Student: The target is a DUF4468 domain-containing protein: MKSIPLVALILLSSGLFAQDLAELDRRNGFKDLKLGTPIDSVQGAVFKKEIKEKNEFPAKLYEVENDAYKTIGEVRVKKIEVKTYKDKVYEIIVITQKDIRLMKGMEKSFGKPAYMTPTDSYNWNTKTLSLTFRDHSKNELRLTYRCYPLLQQMRLDKGKKIDDIAADF

The starting binder is: DEELSEEEEKEQKEKLYELLEDLIDMLNMGESKEEKLSFARDIVERGKGLKGKFKRKFEKLAKEMEELVEQ

A model of the two together, with the target as the first chain:
Amino acid sequence: MKSIPLVALILLSSGLFAQDLAELDRRNGFKDLKLGTPIDSVQGAVFKKEIKEKNEFPAKLYEVENDAYKTIGEVRVKKIEVKTYKDKVYEIIVITQKDIRLMKGMEKSFGKPAYMTPTDSYNWNTKTLSLTFRDHSKNELRLTYRCYPLLQQMRLDKGKKIDDIAADF
Amino acid sequence: DEELSEEEEKEQKEKLYELLEDLIDMLNMGESKEEKLSFARDIVERGKGLKGKFKRKFEKLAKEMEELVEQ
């Protein structure tokens, strides 16, 4: 079977049909766990390891153990991870049991997602964040929130370091 | 084409998906053509670490994305 070009899918998913994403921007995260906030404010965060975001940017991975996050309605949450850059949350990963009601609830809250064939995932994208929904394993689902401003800050910080080096010659 | 173990193939598939997700995010983060192309070049450089069919798939999709940005 021939693949559908990524370009066509990106145009359909990210720019051709407006989604009502104001609610996603307003929530800016999972429950009260918000993108862009200091990790010290995240109750139940347990440091796991240092990582390199995009093979370049030093970041840290935490698991979040907090009874307030154990369910989404009746859907059980199995695990929450967060990634931080300069101690601020730039990615939230929520692993749940498989339940068809989860997608229905997300569509009610945020509107219809775009389907991304290359990754077999469903996306809501705003100017400030993305939310991705896909299978995690046979019986688990994965929600991933990403903070665009912090991801952009990583790149600005890299450019600043290069500019500082250039200025000293 | 290189022969990969089952474990290596799973690892390469995960790397491919991460790179493709980054390409998608790049379209939403960059404010100018030049900025988007800069993001794309960094992602393409990371894709050089992919092997066999995963590298070819990534390179094809990355080229299509860069052409979209050039419009």
């Amino acid at each position: 079977m021939k693949s559908i070009p990524l370009v066509a899918l990106i145009l359909l998913s990210s720019g051709l049909f407006a989604q009502d994403l104001a609610e996603l921007d307003r929530r800016n995260g999972f429950k009260d766990l918000k993108l862009g906030t200091p990790i010290d404010s995240v109750q139940g965060a347990v440091f796991k390891k240092e990582i390199k975001e995009k093979n370049e940017f030093p970041a840290k991975l935490y698991e979040v153990e907090n009874d307030a996050y154990k369910t989404i309605g009746e859907v059980r949450v199995k695990k929450i991870e967060v990634k931080t850059y300069k101690d601020k949350v730039y990615e939230i990963i929520v692993i749940t049991q498989k339940d068809i009601r989860l997608m229905k609830g997300m569509e009610k809250s945020f509107g219809k997602p775009a389907y991304m064939t290359p990754t077999d995932s469903y996306n809501w994208n705003t100017k400030t964040l993305s939310l991705t929904f896909r299978d995690h394993s046979k019986n688990e689902l994965r929600l991933t929130y990403r903070c665009y401003p912090l991801l952009q800050q990583m790149r600005l910080d890299k450019g600043k370091k290069i500019d500082d080096i250039a200025a000293d010659f | 084409d290189e022969e990969l173990s089952e474990e290596e193939e799973k690892e390469q598939k995960e790397k491919l998906y991460e790179l493709l997700e980054d390409l998608i995010d790049m379209l939403n983060m960059g404010e100018s053509k030049e900025e988007k192309l800069s993001f794309a070049r960094d992602i393409v450089e990371r894709g050089k670490g992919l092997k066999g069919k995963f590298k070819r798939k990534f390179e094809k999709l990355a080229k299509e994305m860069e052409e979209l940005v050039e419009q």

Tutor: Every structure and binding effect we discuss is a computed prediction rather than a measurement.

Student: The first round is D25N/M65R. In binder helix 1, D25 forms a salt bridge with target R146 and a hydrogen bond with Y148, while M65 in helix 3 grazes target V7. What happens?

Tutor: The pair is expected to reduce affinity, so the parent sequence stays. No reliable binding pose emerges. Losing the charge facing R146 is a plausible cause, but M65R could also contribute.

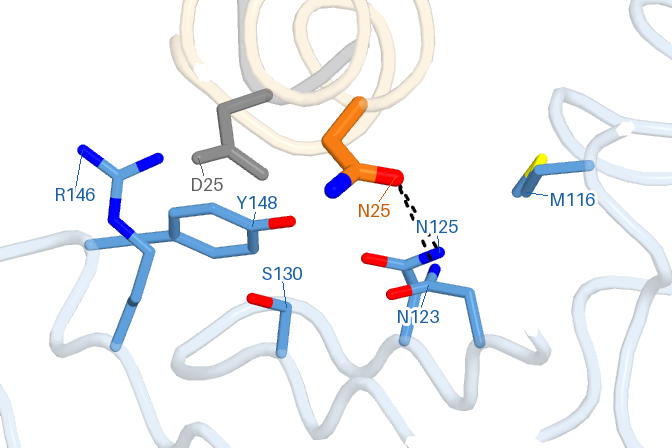
D25N is shown near target R146 and Y148, with the old side chain gray, the new one orange and target residues blue. Dashes in these pictures mark polar contacts in a single prediction; the text counts only contacts that most of the models share.

Student: What about Y17H? In helix 1, Y17 rests against target T119.

Tutor: Predicted affinity is about the same, and Y17 stays. Histidine keeps the T119 contact and hydrogen-bonds to target R134, but binder E21 loses its salt bridge to that arginine. The changes may cancel.

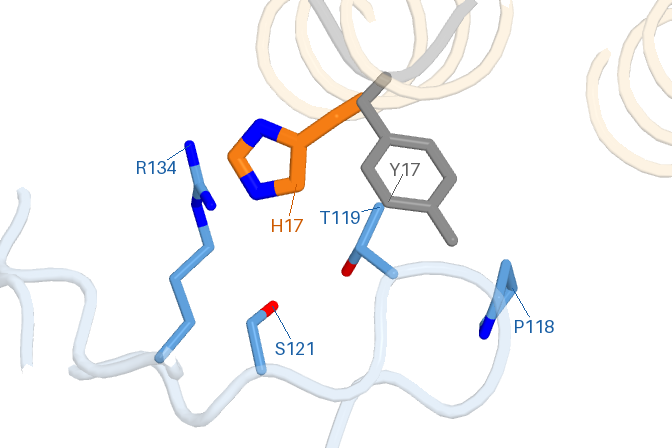
Y17H is shown with target T119 and R134.

Student: And L27P, where the helix 1 leucine has no consistent target contact?

Tutor: It underperforms in silico and is dropped. The binder cannot be placed with confidence. Proline lacks the backbone hydrogen that a helix needs, so it probably distorts the helix presenting the neighbouring interface residues.

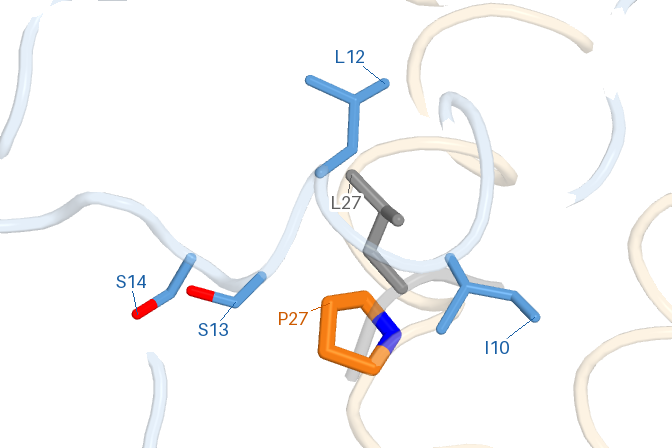
L27P appears with target I10, L12 and S13.

Student: How does D25K/N28R fare? D25 pairs with target R146, and N28, a turn along, lies against target N125 and Y148.

Tutor: It is predicted to bind more weakly, so neither mutation is kept. There is no dependable pose to inspect. Added positive charge near R146 may be repelled, though the two effects cannot be separated.

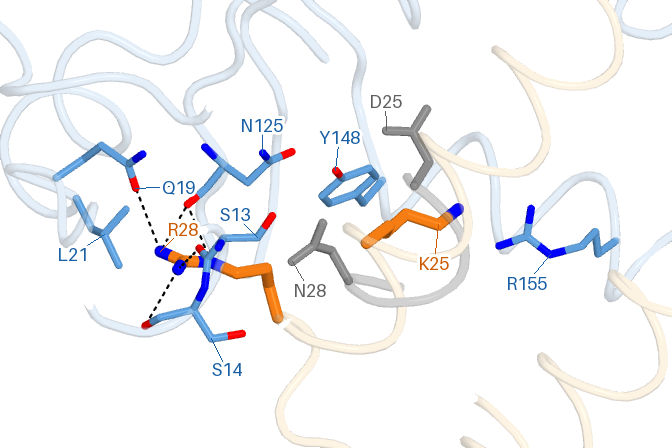
D25K/N28R is drawn with target N125, Y148 and R155.

Student: In helix 2, F39 leans on target R155. What does F39N do?

Tutor: It performs much like the parent sequence in silico and is not adopted. Asparagine touches and hydrogen-bonds to R155, but the pose shifts and binder M29 loses its backbone hydrogen bond to target Q152, perhaps offsetting the gain.

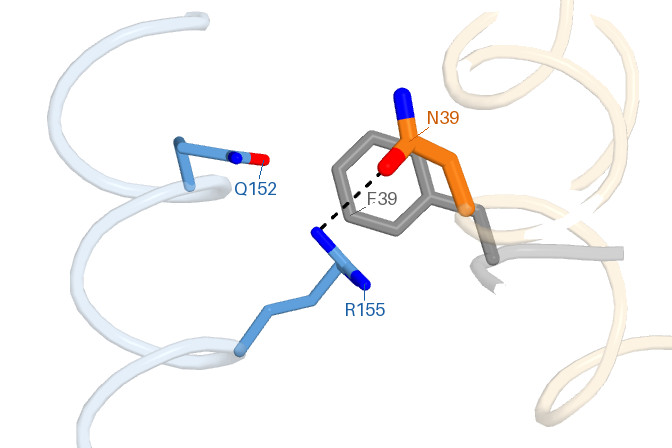
F39N is shown beside target Q152 and R155.

Student: What of F39L/E64Y? F39 touches target R155, and E64 in helix 3 touches target P5 and V7.

Tutor: Together they are expected to hurt, and both are discarded. Without a trustworthy pose, the contacts cannot say why or which mutation matters.

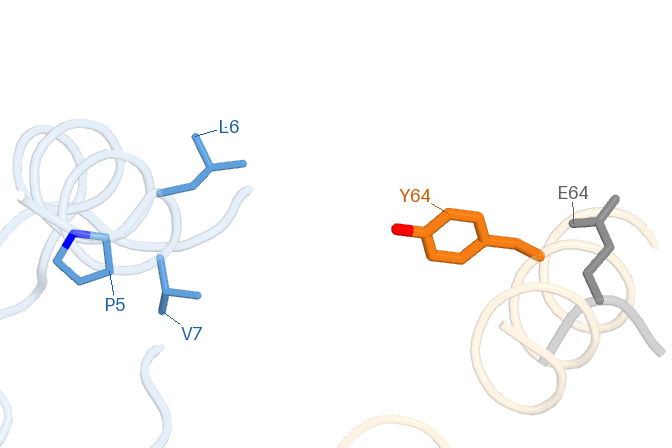
E64Y appears with target P5, L6 and V7.

Student: Suppose F39V alone replaces that ring against target R155?

Tutor: Little change in affinity is expected, so F39 remains. Valine still reaches R155, although binder D42 loses its salt bridge there. The aromatic ring appears dispensable.

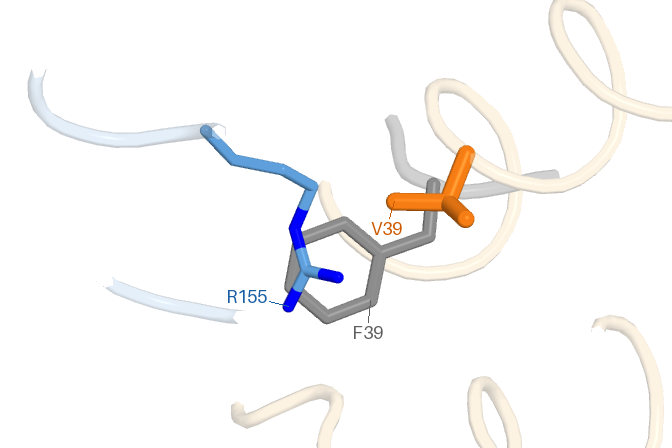
F39V is drawn with target R155.

Student: Back at Y17, which contacts target T119, what does Y17R do?

Tutor: It is expected to enhance affinity and enters the parent sequence. Arginine lies against target T119 and R134 and hydrogen-bonds to the T119 backbone. That bond to an exposed loop may outweigh the cost of approaching positively charged R134.

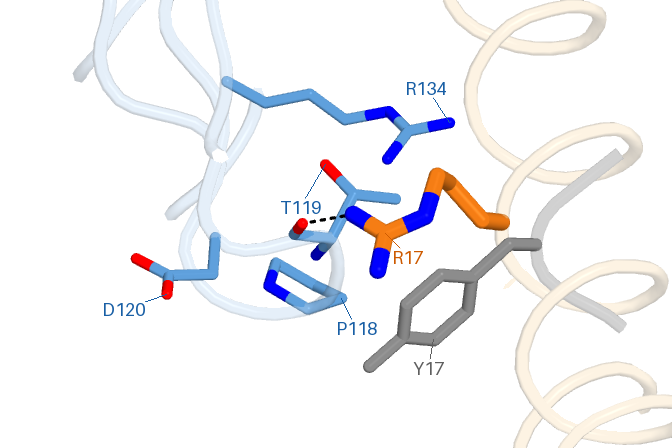
Y17R is shown with target T119, D120 and R134.

Student: This round is S38E/E64Y. In helix 2, S38 hydrogen-bonds to target R155, while E64 sits by target P5 and V7. How does it compare?

Tutor: It underperforms in silico and is set aside. E38 makes no lasting contact, despite a charge that could suit R155, and Y64 touches only P5. Either loss could matter. Both pairs containing E64Y fall behind, but neither isolates it.

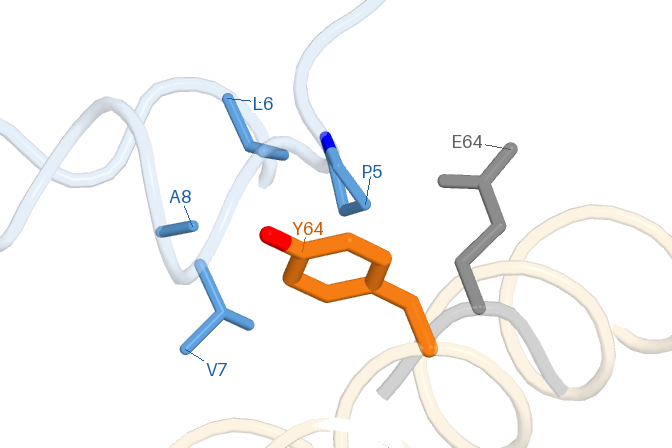
E64Y is shown near target P5, V7 and A8.

Student: In helix 3, L61 touches target L6. What about L61F?

Tutor: This variant is predicted to bind more tightly and becomes the parent sequence. Phenylalanine reaches target I10 and P118 as well as L6. Covering more hydrophobic surface probably compensates for losses elsewhere, including binder E14's salt bridge to target R134.

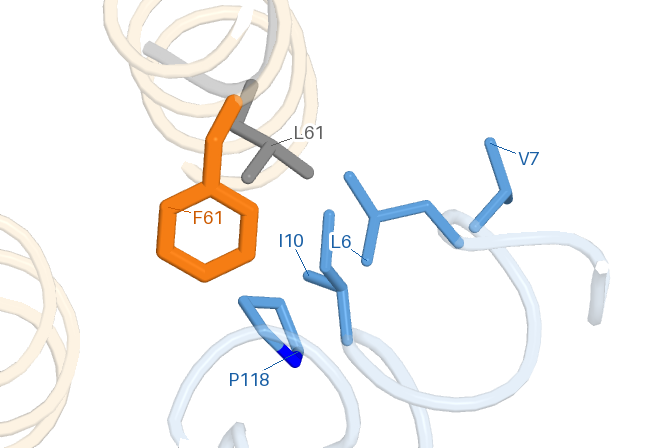
L61F appears among target L6, I10 and P118.

Student: G30, in the loop after helix 1, only brushes target Q152. What follows from G30D?

Tutor: It is expected to help and is carried forward. Aspartate rests against target K127, and its backbone hydrogen-bonds to Q152. Binder E31 also engages Q152, and binder E35 gains a salt bridge to target R155, so the benefit may come from seating the whole segment better.

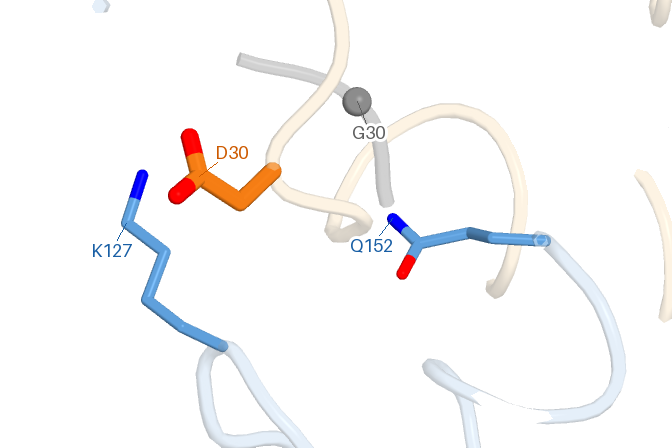
G30D is drawn with target K127 and Q152.

Student: And I24Y/N28H in helix 1? I24 contacts target M116, and N28 contacts target N125 and Y148.

Tutor: The pair outperforms the parent sequence in silico, and both are kept. Y24 spans target strand residues M116, N123 and N125, H28 retains the asparagine's partners, and binder F61 now reaches M116. Broader coverage may help, but this round cannot credit either mutation alone.

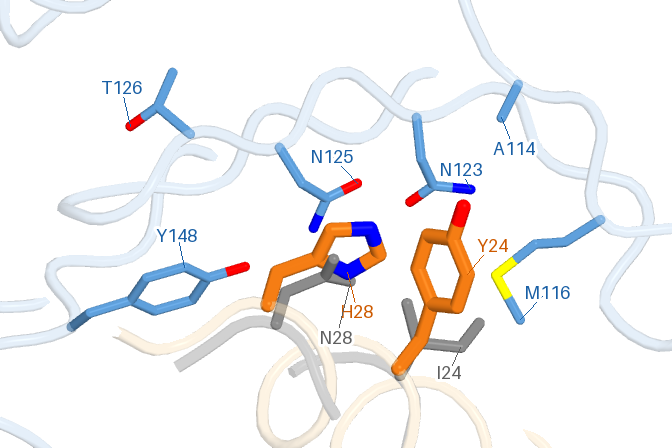
I24Y/N28H is shown with target M116, N123, N125 and Y148.

Student: What happens with D42L/F61L? D42 in helix 2 forms a salt bridge with target R155, and F61 now covers target M116 and P118.

Tutor: Binding is predicted to be far weaker, so neither is retained. L42 loses the salt bridge and only skims target K158, L61 keeps just P118, and binder S38 loses its hydrogen bond to R155. Weakening two patches at once may explain the large drop.

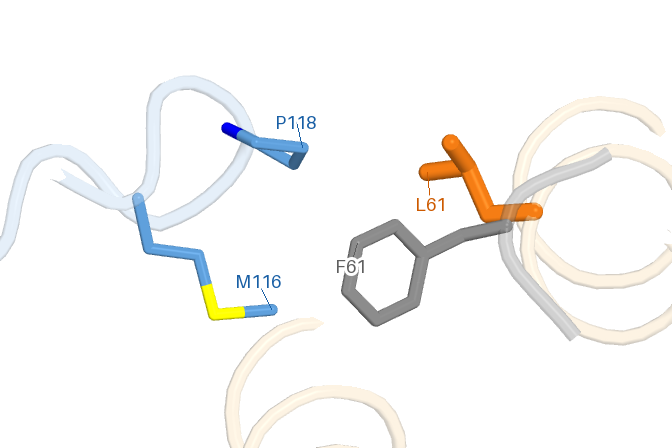
F61L appears with target M116 and P118.

Student: D30 lies against target K127. What does D30L do?

Tutor: It is expected to reduce affinity sharply, and D30 stays. Leucine contacts target Q152 instead, while binder E31 loses its hold on Q152 and binder S38 its bond to target R155. A hydrophobic side chain here seems to disrupt a polar network.

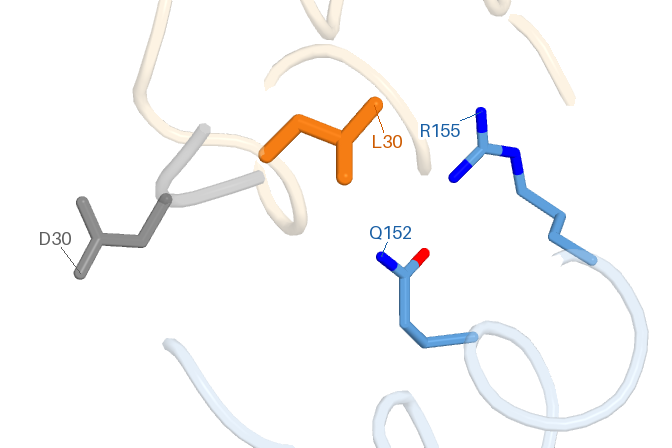
D30L is shown with target Q152 and R155, with the old binder overlaid on the new pose.

Student: How about F61E, replacing the ring against target M116 and P118?

Tutor: That is expected to hurt, so F61 remains. Glutamate keeps P118 but loses M116, as leucine does. A charged group is probably a poor match for this nonpolar patch.

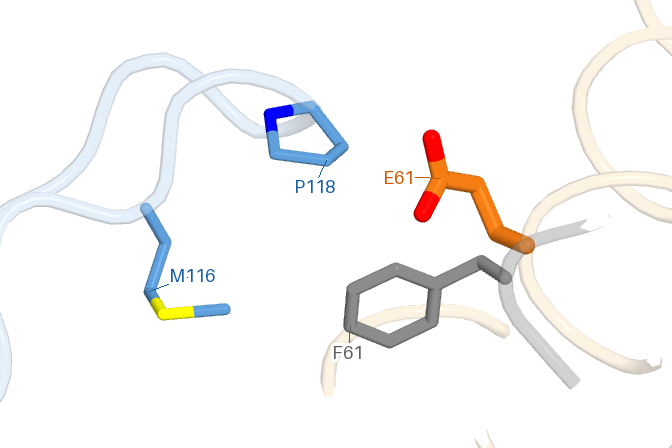
F61E is drawn beside target M116 and P118.

Student: In helix 1, D22 forms salt bridges with target K54 and R146. What about D22N?

Tutor: It is predicted to bind more weakly and is not kept. Asparagine loses both bridges and scarcely reaches K54. Since the two side chains are similar in size, the missing charge is the likely cause.

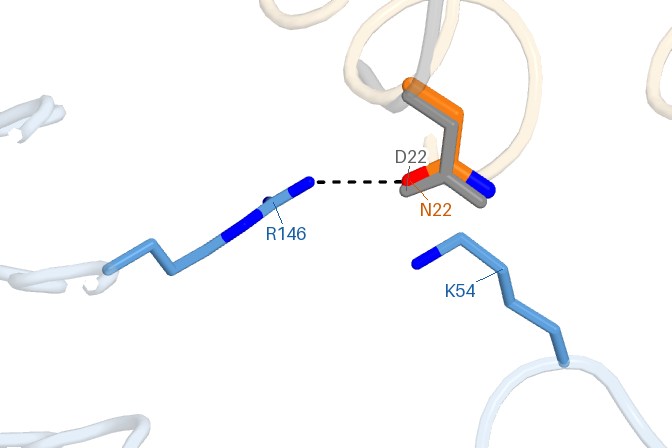
D22N appears with target K54 and R146.

Student: F39 now touches target K54 and R155. How does F39Q fare?

Tutor: It outperforms in silico and joins the parent sequence. Glutamine keeps the R155 contact, binder D22 settles against K54, and binder R46 no longer holds its positive charge close to K54. Less repulsion might help, but F39N and D22N also remove that pairing without an overall gain, so the contacts do not fully explain it.

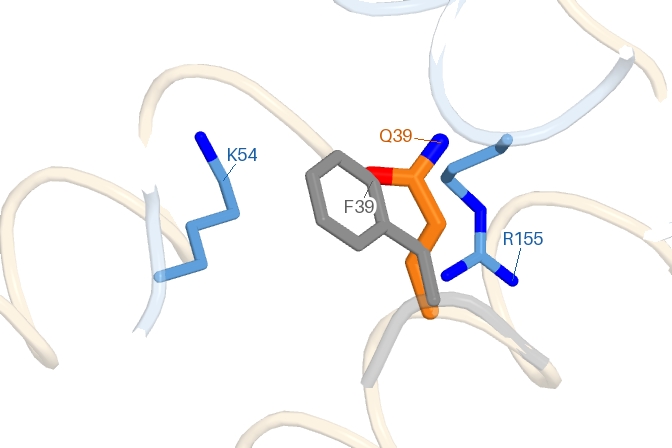
F39Q is shown with target K54 and R155.

Student: Y24 spans target M116, N123 and N125. What does reverting it with Y24I do?

Tutor: Predicted affinity is essentially unchanged, and Y24 stays. Isoleucine touches only M116, and binder F61 loses that residue, but binder K57 gains a hydrogen bond to the target P118 backbone, which may compensate. This hints that N28H matters in the earlier pair, although the parent sequence has since changed.

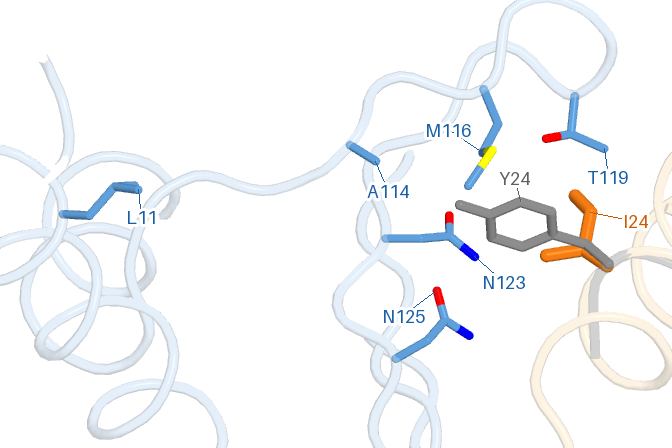
Y24I is drawn with target M116, N123 and N125.

Student: Which design is best overall?

Tutor: The one carrying Y17R/I24Y/N28H/G30D/F39Q/L61F. It is predicted to bind far more tightly than the start, with a confidently modelled interface. Its sequence is: DEELSEEEEKEQKEKLRELLEDLYDMLHMDESKEEKLSQARDIVERGKGLKGKFKRKFEKFAKEMEELVEQ

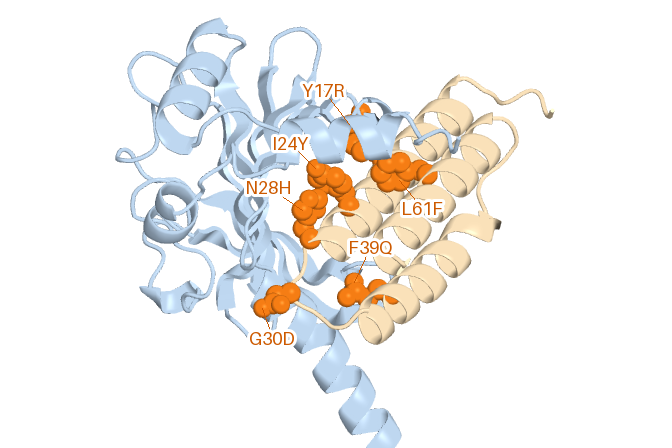
The whole final complex is shown with the target pale blue, the binder pale orange and side chains that differ from the start as orange spheres.

Student: So what does this target want from a binder?

Tutor: The predictions favor acidic side chains facing its basic residues: binder E21 at target R134, D22 at K54, D25 at R146, and E35 and D42 at R155, supported by a hydrogen bond from binder S38. The case for charge is cleanest at position 22. They also favor arginine at 17 to reach the target T119 backbone, aspartate at 30 beside target K127, and glutamine at 39 against target R155.

For packing, they favor phenylalanine at 61 over target M116 and P118, with binder H28 and M29 around target Y148. Position 24 accepts either tyrosine or isoleucine.

They argue against proline at 27 within helix 1, leucine at 30, glutamate at 61 and neutralizing D22. Replacing binder D25, S38, D42 or E64 also looks risky, though that evidence comes only from paired mutations.